Biochemist: The target is a Tetratrico peptide repeat group 5 domain-containing protein from Sulfobacillus.

Target sequence: MHHIFLNTEPRVMASSFVRSSKEERESMEPDLSVIRHLKSRGKFADARAQLEQWMAAERHNPYLEAEMGGVLDELGLIEEAVQFYEQALRHDPPAVLMQHLAIVLGNDLRLLGRIHESRQVLEKARSQGAPNEILDAVYALTLWRDEDRSAAFRLLWHLAMAGLDGERFDLYRGILRYGIDHLNDAGH

Starting minibinder: GDDDENAREAAYAASRLYAALRRARDLDRRLRASGDGDERRRLRRELDDAMHAILFYLVRWGAYAPGDPGIRRFMGESFEFIESL

This is the structural model for those sequences.
Amino acid sequence: MHHIFLNTEPRVMASSFVRSSKEERESMEPDLSVIRHLKSRGKFADARAQLEQWMAAERHNPYLEAEMGGVLDELGLIEEAVQFYEQALRHDPPAVLMQHLAIVLGNDLRLLGRIHESRQVLEKARSQGAPNEILDAVYALTLWRDEDRSAAFRLLWHLAMAGLDGERFDLYRGILRYGIDHLNDAGH
Amino acid sequence: GDDDENAREAAYAASRLYAALRRARDLDRRLRASGDGDERRRLRRELDDAMHAILFYLVRWGAYAPGDPGIRRFMGESFEFIESL
């Protein structure tokens, strides 16, 4: 059942985090209700086209750039998504958006085999923000791929232990299950 | 029904978890005793595979039987070994 065990594929990862980053109200945060509506109907190409229009009118907005990255992940255009996530990070996003960007960028970089870049992004975010279990899970998956297997194992074991209780565990467990199922896919 | 399938899956995951732990303990012991470079590389790969299996089945057990006290028992029994890896 895919809904219980969230998958670390770019499109699943992007959809898992979009809602939490949109609950904060700031003067520079755009209204993304049109994009959320299109995404909920599976209209990702339409969402991309709409974001292109908004970004032409409002350049260097990290909220728009992050949303574009997520839509590109849903379309399977991972290399392009990475470019927008990196662009968003260069435009000094607020802390909550920064953590979201580090998670999705770190995950995409890992999937692309850019392991050292993934590790750098995730370690920086871990040092700057509040504790975040999803950030830690993606970081542990990157550590495994970066041949830091003992550290990855201990972190994943502790995350699994800490996550056995609580409402957020189902999302978290899904990320761990998919990541653990595919831990060695590139490491043959 | 579904509860019966979940119980069967949890029991299988727990059984495989304990087998993976036993295998990891053996591999760790042998790795610590080995001085041959080729043997050590092979044992490290096998230990990594066993560590992977431990994570894989721990997460599956928790998914199919949330709150199963057997999970807590496993973690307590394995804690010192896990921390030594």

Structural biologist: All structures and binding changes here are computed, and none is confirmed by measurement.

Biochemist: What does E83D do to the binder?

Structural biologist: The modelled interaction gets much weaker. Glu83, on binder helix 3, hydrogen-bonds to the target's His158. Aspartate keeps the charge with less reach, but this variant cannot be placed reliably, so the cause is unclear.

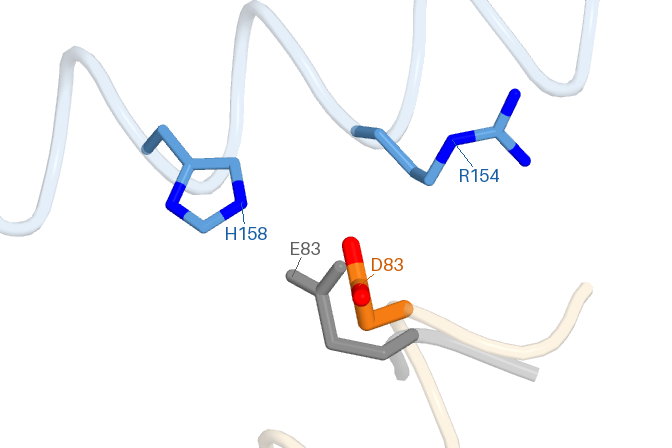
E83D overlaid on the starting pose near target Arg154 and His158, with the old side chain gray, the new one orange and target residues blue. Only one of the repeated predictions is pictured each time, with dashes for its possible hydrogen bonds; the text counts only contacts that most of the models share.

Biochemist: And H52Y, on helix 2?

Structural biologist: It comes out far behind in the prediction. His52 touches the target's Trp144, Ile180 and Leu183, and hydrogen-bonds to Asn184 and the Ile180 backbone. Tyrosine yields no trustworthy complex, perhaps because its larger ring cannot reproduce those bonds.

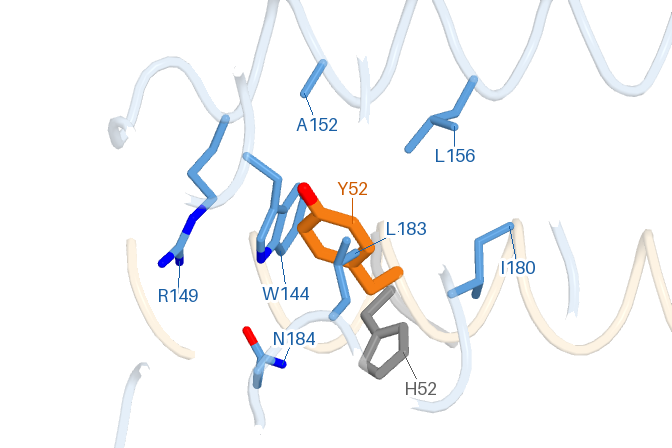
H52Y overlaid on the starting pose, with target residues including Trp144, Ile180 and Asn184.

Biochemist: How does I82V fare?

Structural biologist: It is expected to be a stronger binder and becomes the incumbent. Ile82, on helix 3, rests against the target's Phe153 and Trp157. Valine keeps both and adds Arg154, although binder Met51 loses target Trp144. The smaller side chain may let the helix settle more comfortably.

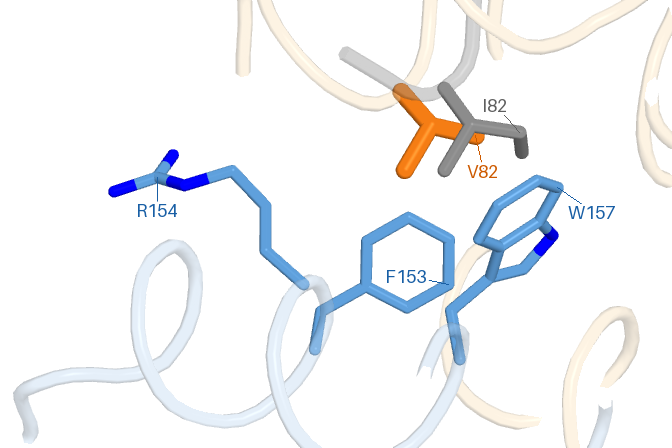
I82V beside target Phe153, Arg154 and Trp157.

Biochemist: What about adding G62I?

Structural biologist: That is computed to be favorable, and it is carried forward. Gly62, on helix 2, has no consistent partner, whereas isoleucine reaches the target's Leu164 and Phe169. Binder Met75 also picks up Leu164. Covering this hydrophobic patch probably helps, as may replacing a flexible glycine within a helix.

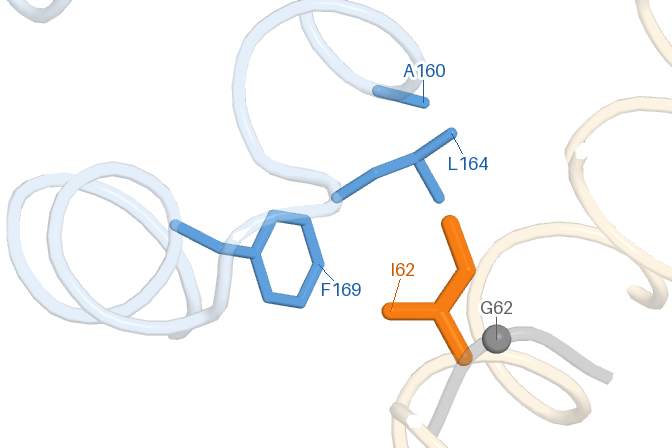
G62I with target Ala160, Leu164 and Phe169.

Biochemist: And L85T, in the binder's terminal loop?

Structural biologist: The prediction puts it far behind the incumbent. Leu85 lies against the target's Phe153, with a backbone hydrogen bond to Arg154. The variant's placement is uncertain, but small, polar threonine would plausibly cover that aromatic ring less well.

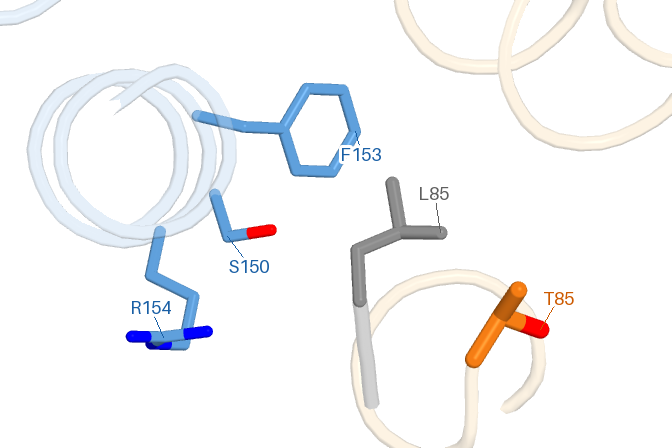
L85T near target Ser150, Phe153 and Arg154.

Biochemist: What happens with I71W?

Structural biologist: The modelled interaction weakens. Either side chain at this helix 3 position touches target Leu164. However, binder Met75 loses target Ala160 and Leu164, and binder Leu85 loses its backbone bond to target Arg154. The bulky indole may nudge the helix away.

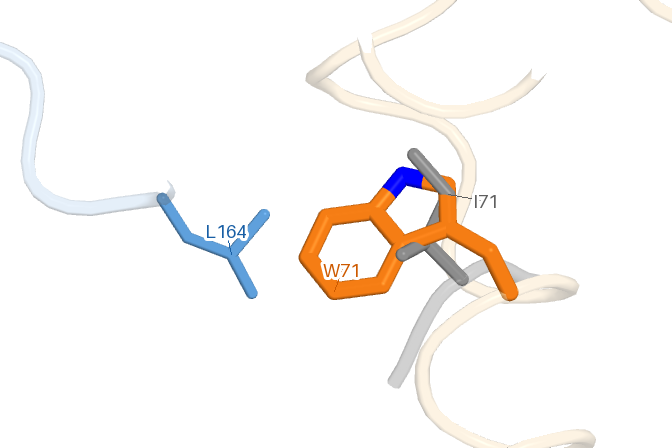
I71W beside target Leu164.

Biochemist: And S78I, on the same helix?

Structural biologist: It is expected to bind much more weakly. Ser78 only grazes the target's Trp157, and isoleucine gives no dependable arrangement. Crowding is possible, but so slight a contact does not explain the result.

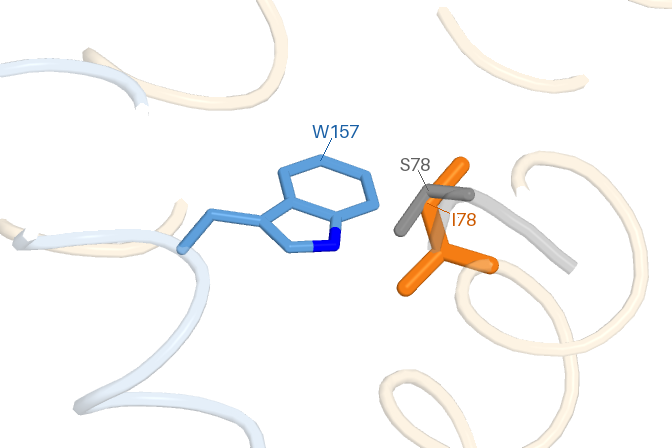
S78I beside target Trp157.

Biochemist: What does L55D do?

Structural biologist: It is computed to be highly unfavorable. Leu55, on helix 2, nestles among the target's Phe153, Leu156, Trp157 and Ile180. With aspartate no convincing complex emerges, probably because burying a charge among nonpolar side chains is costly.

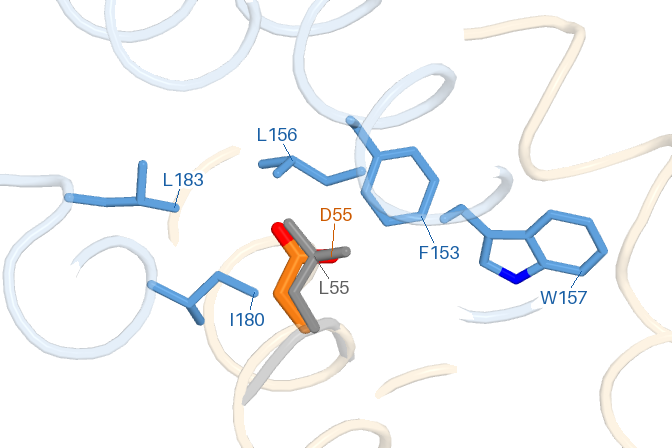
L55D overlaid on the incumbent's pose among target Phe153, Leu156, Trp157, Ile180 and Leu183.

Biochemist: How about M51V, one helical turn earlier?

Structural biologist: This variant falls far behind in the prediction. In the incumbent, Met51 spans the target's Trp144, Arg149 and Phe153. Valine leaves the binding geometry unresolved; it is hydrophobic but probably too short to bridge them.

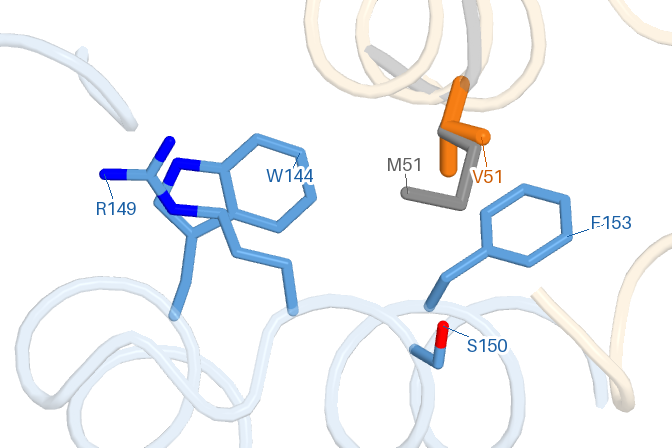
M51V overlaid on the incumbent's pose near target Trp144, Arg149 and Phe153.

Biochemist: What does E83D do with I82V/G62I present?

Structural biologist: Predicted binding is about unchanged, so the incumbent stays. Aspartate keeps the hydrogen bond to target His158. Binder Leu58 gains target Trp157 and Met161, and binder Phe74 gains Trp157, while binder Met75 loses target Ala160 and Leu164. Given its earlier result, this mutation's effect appears to depend on the surrounding sequence.

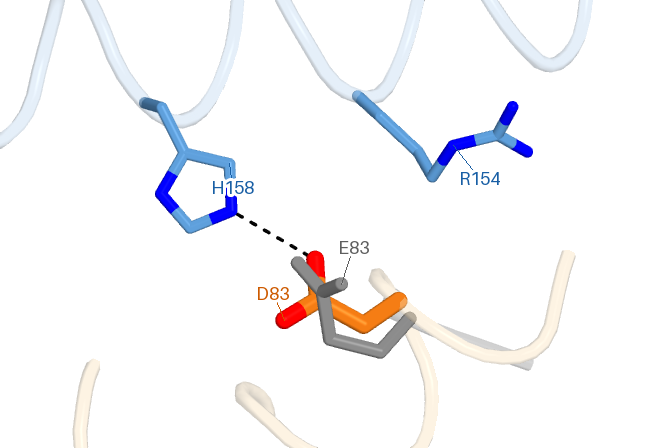
E83D near target Arg154 and His158.

Biochemist: And M51E?

Structural biologist: The modelled interaction becomes far weaker. Methionine's contacts with target Trp144, Arg149 and Phe153 give way to an uncertain placement. Glutamate could in principle pair with the arginine, but together with valine, it suggests that this site needs both length and nonpolar character.

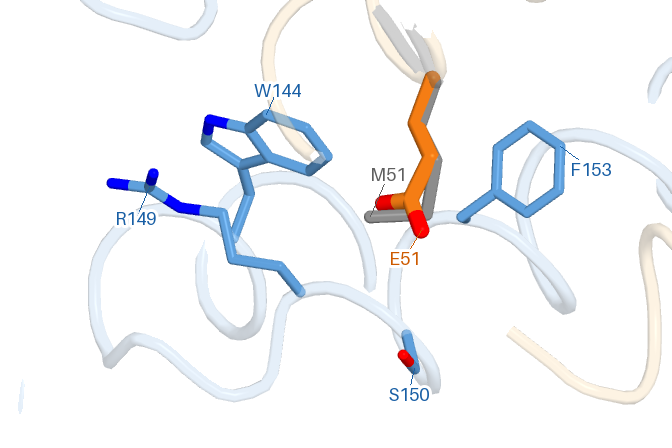
M51E overlaid on the incumbent's pose near target Trp144, Arg149 and Phe153.

Biochemist: What about F56L, also on helix 2?

Structural biologist: A weaker binder is expected. Phe56 leans on the target's Asp181, whereas leucine merely brushes it and Ile180. Binder Met75 also loses target Leu164. The ring's broader surface probably fits better here.

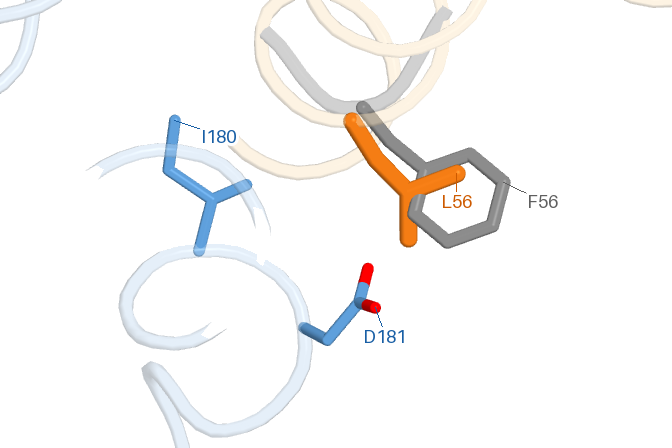
F56L beside target Ile180 and Asp181.

Biochemist: How does L85Y compare?

Structural biologist: It is computed to be strongly unfavorable. Tyrosine keeps target Phe153 and adds Ser150, but loses the backbone bond to Arg154. Binder Leu58, Val59 and Ala63 gain contacts, while binder Met51, Met75 and Phe79 lose target Arg149, Leu164 and Trp157, respectively. The large ring may shift the whole interface; with threonine, it suggests a preference for leucine's size and nonpolarity.

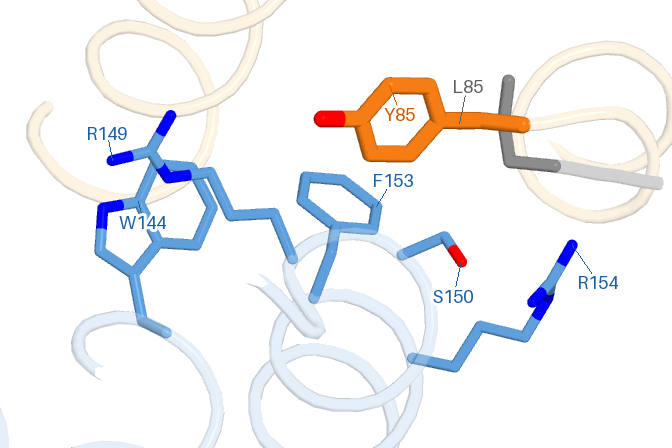
L85Y with target residues including Ser150, Phe153 and Arg154.

Biochemist: And M75K, on helix 3?

Structural biologist: It comes out ahead in the prediction and becomes the incumbent. Met75 touches the target's Trp157, Ala160, Met161 and Leu164; lysine retains Trp157 and Met161, presumably through its hydrocarbon stem. Binder Leu58 and Phe74 now meet target Met161, though binder Leu85 loses its backbone bond to target Arg154. Repacking may explain the gain, since the lysine forms no salt bridge with the target.

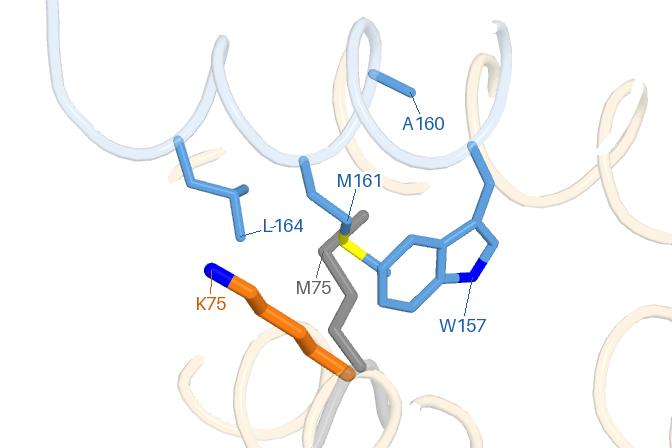
M75K among target Trp157, Ala160, Met161 and Leu164.

Biochemist: What does R60E do?

Structural biologist: It is roughly level in the prediction and is not kept. Arg60, on helix 2, forms a salt bridge with target Asp181 but lies against the similarly charged target Arg177. Glutamate pairs with Arg177 instead, apparently an even trade.

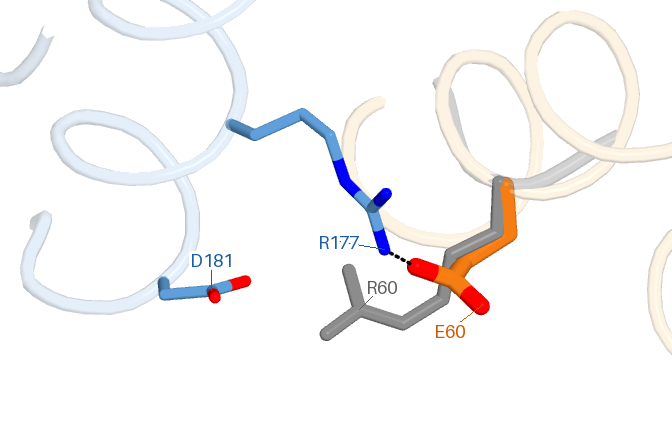
R60E near target Arg177 and Asp181.

Biochemist: Which design is best overall?

Structural biologist: I82V/G62I/M75K, which is expected to bind far more strongly than the start and has a confidently modelled interface.

Its sequence: GDDDENAREAAYAASRLYAALRRARDLDRRLRASGDGDERRRLRRELDDAMHAILFYLVRWIAYAPGDPGIRRFKGESFEFVESL

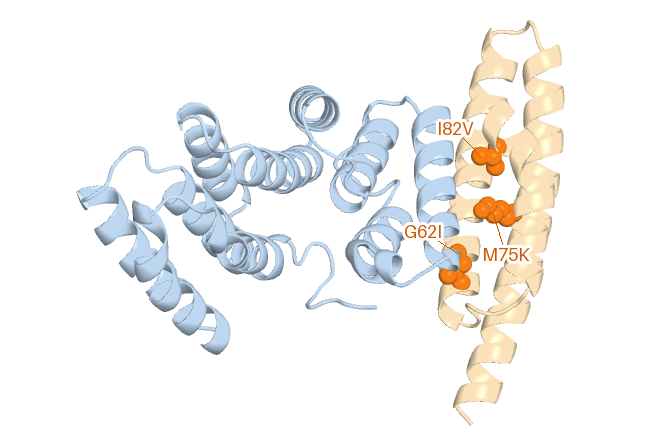
The final complex, with the target pale blue, the binder pale orange and the I82V/G62I/M75K side chains as orange spheres.

Biochemist: So what does this target want from a binder?

Structural biologist: The predictions favor two helices covering the target's hydrophobic surface around Trp144, Phe153, Trp157, Met161 and Leu164. On binder helix 2, that means long, nonpolar Met51, hydrogen-bonding His52, hydrophobic Leu55, aromatic Phe56 and isoleucine at 62. Further along the binder, they favor Ile71, lysine at 75, small Ser78, compact Val82 and leucine at 85.

Binder position 60 accepts either charge, while glutamate is the safer choice at 83, where aspartate is tolerated in only one of two backgrounds. The predictions argue against negative charge at 51 or 55, shorter side chains at 51 or 56, threonine at 85, and extra bulk at 52, 71, 78 or 85.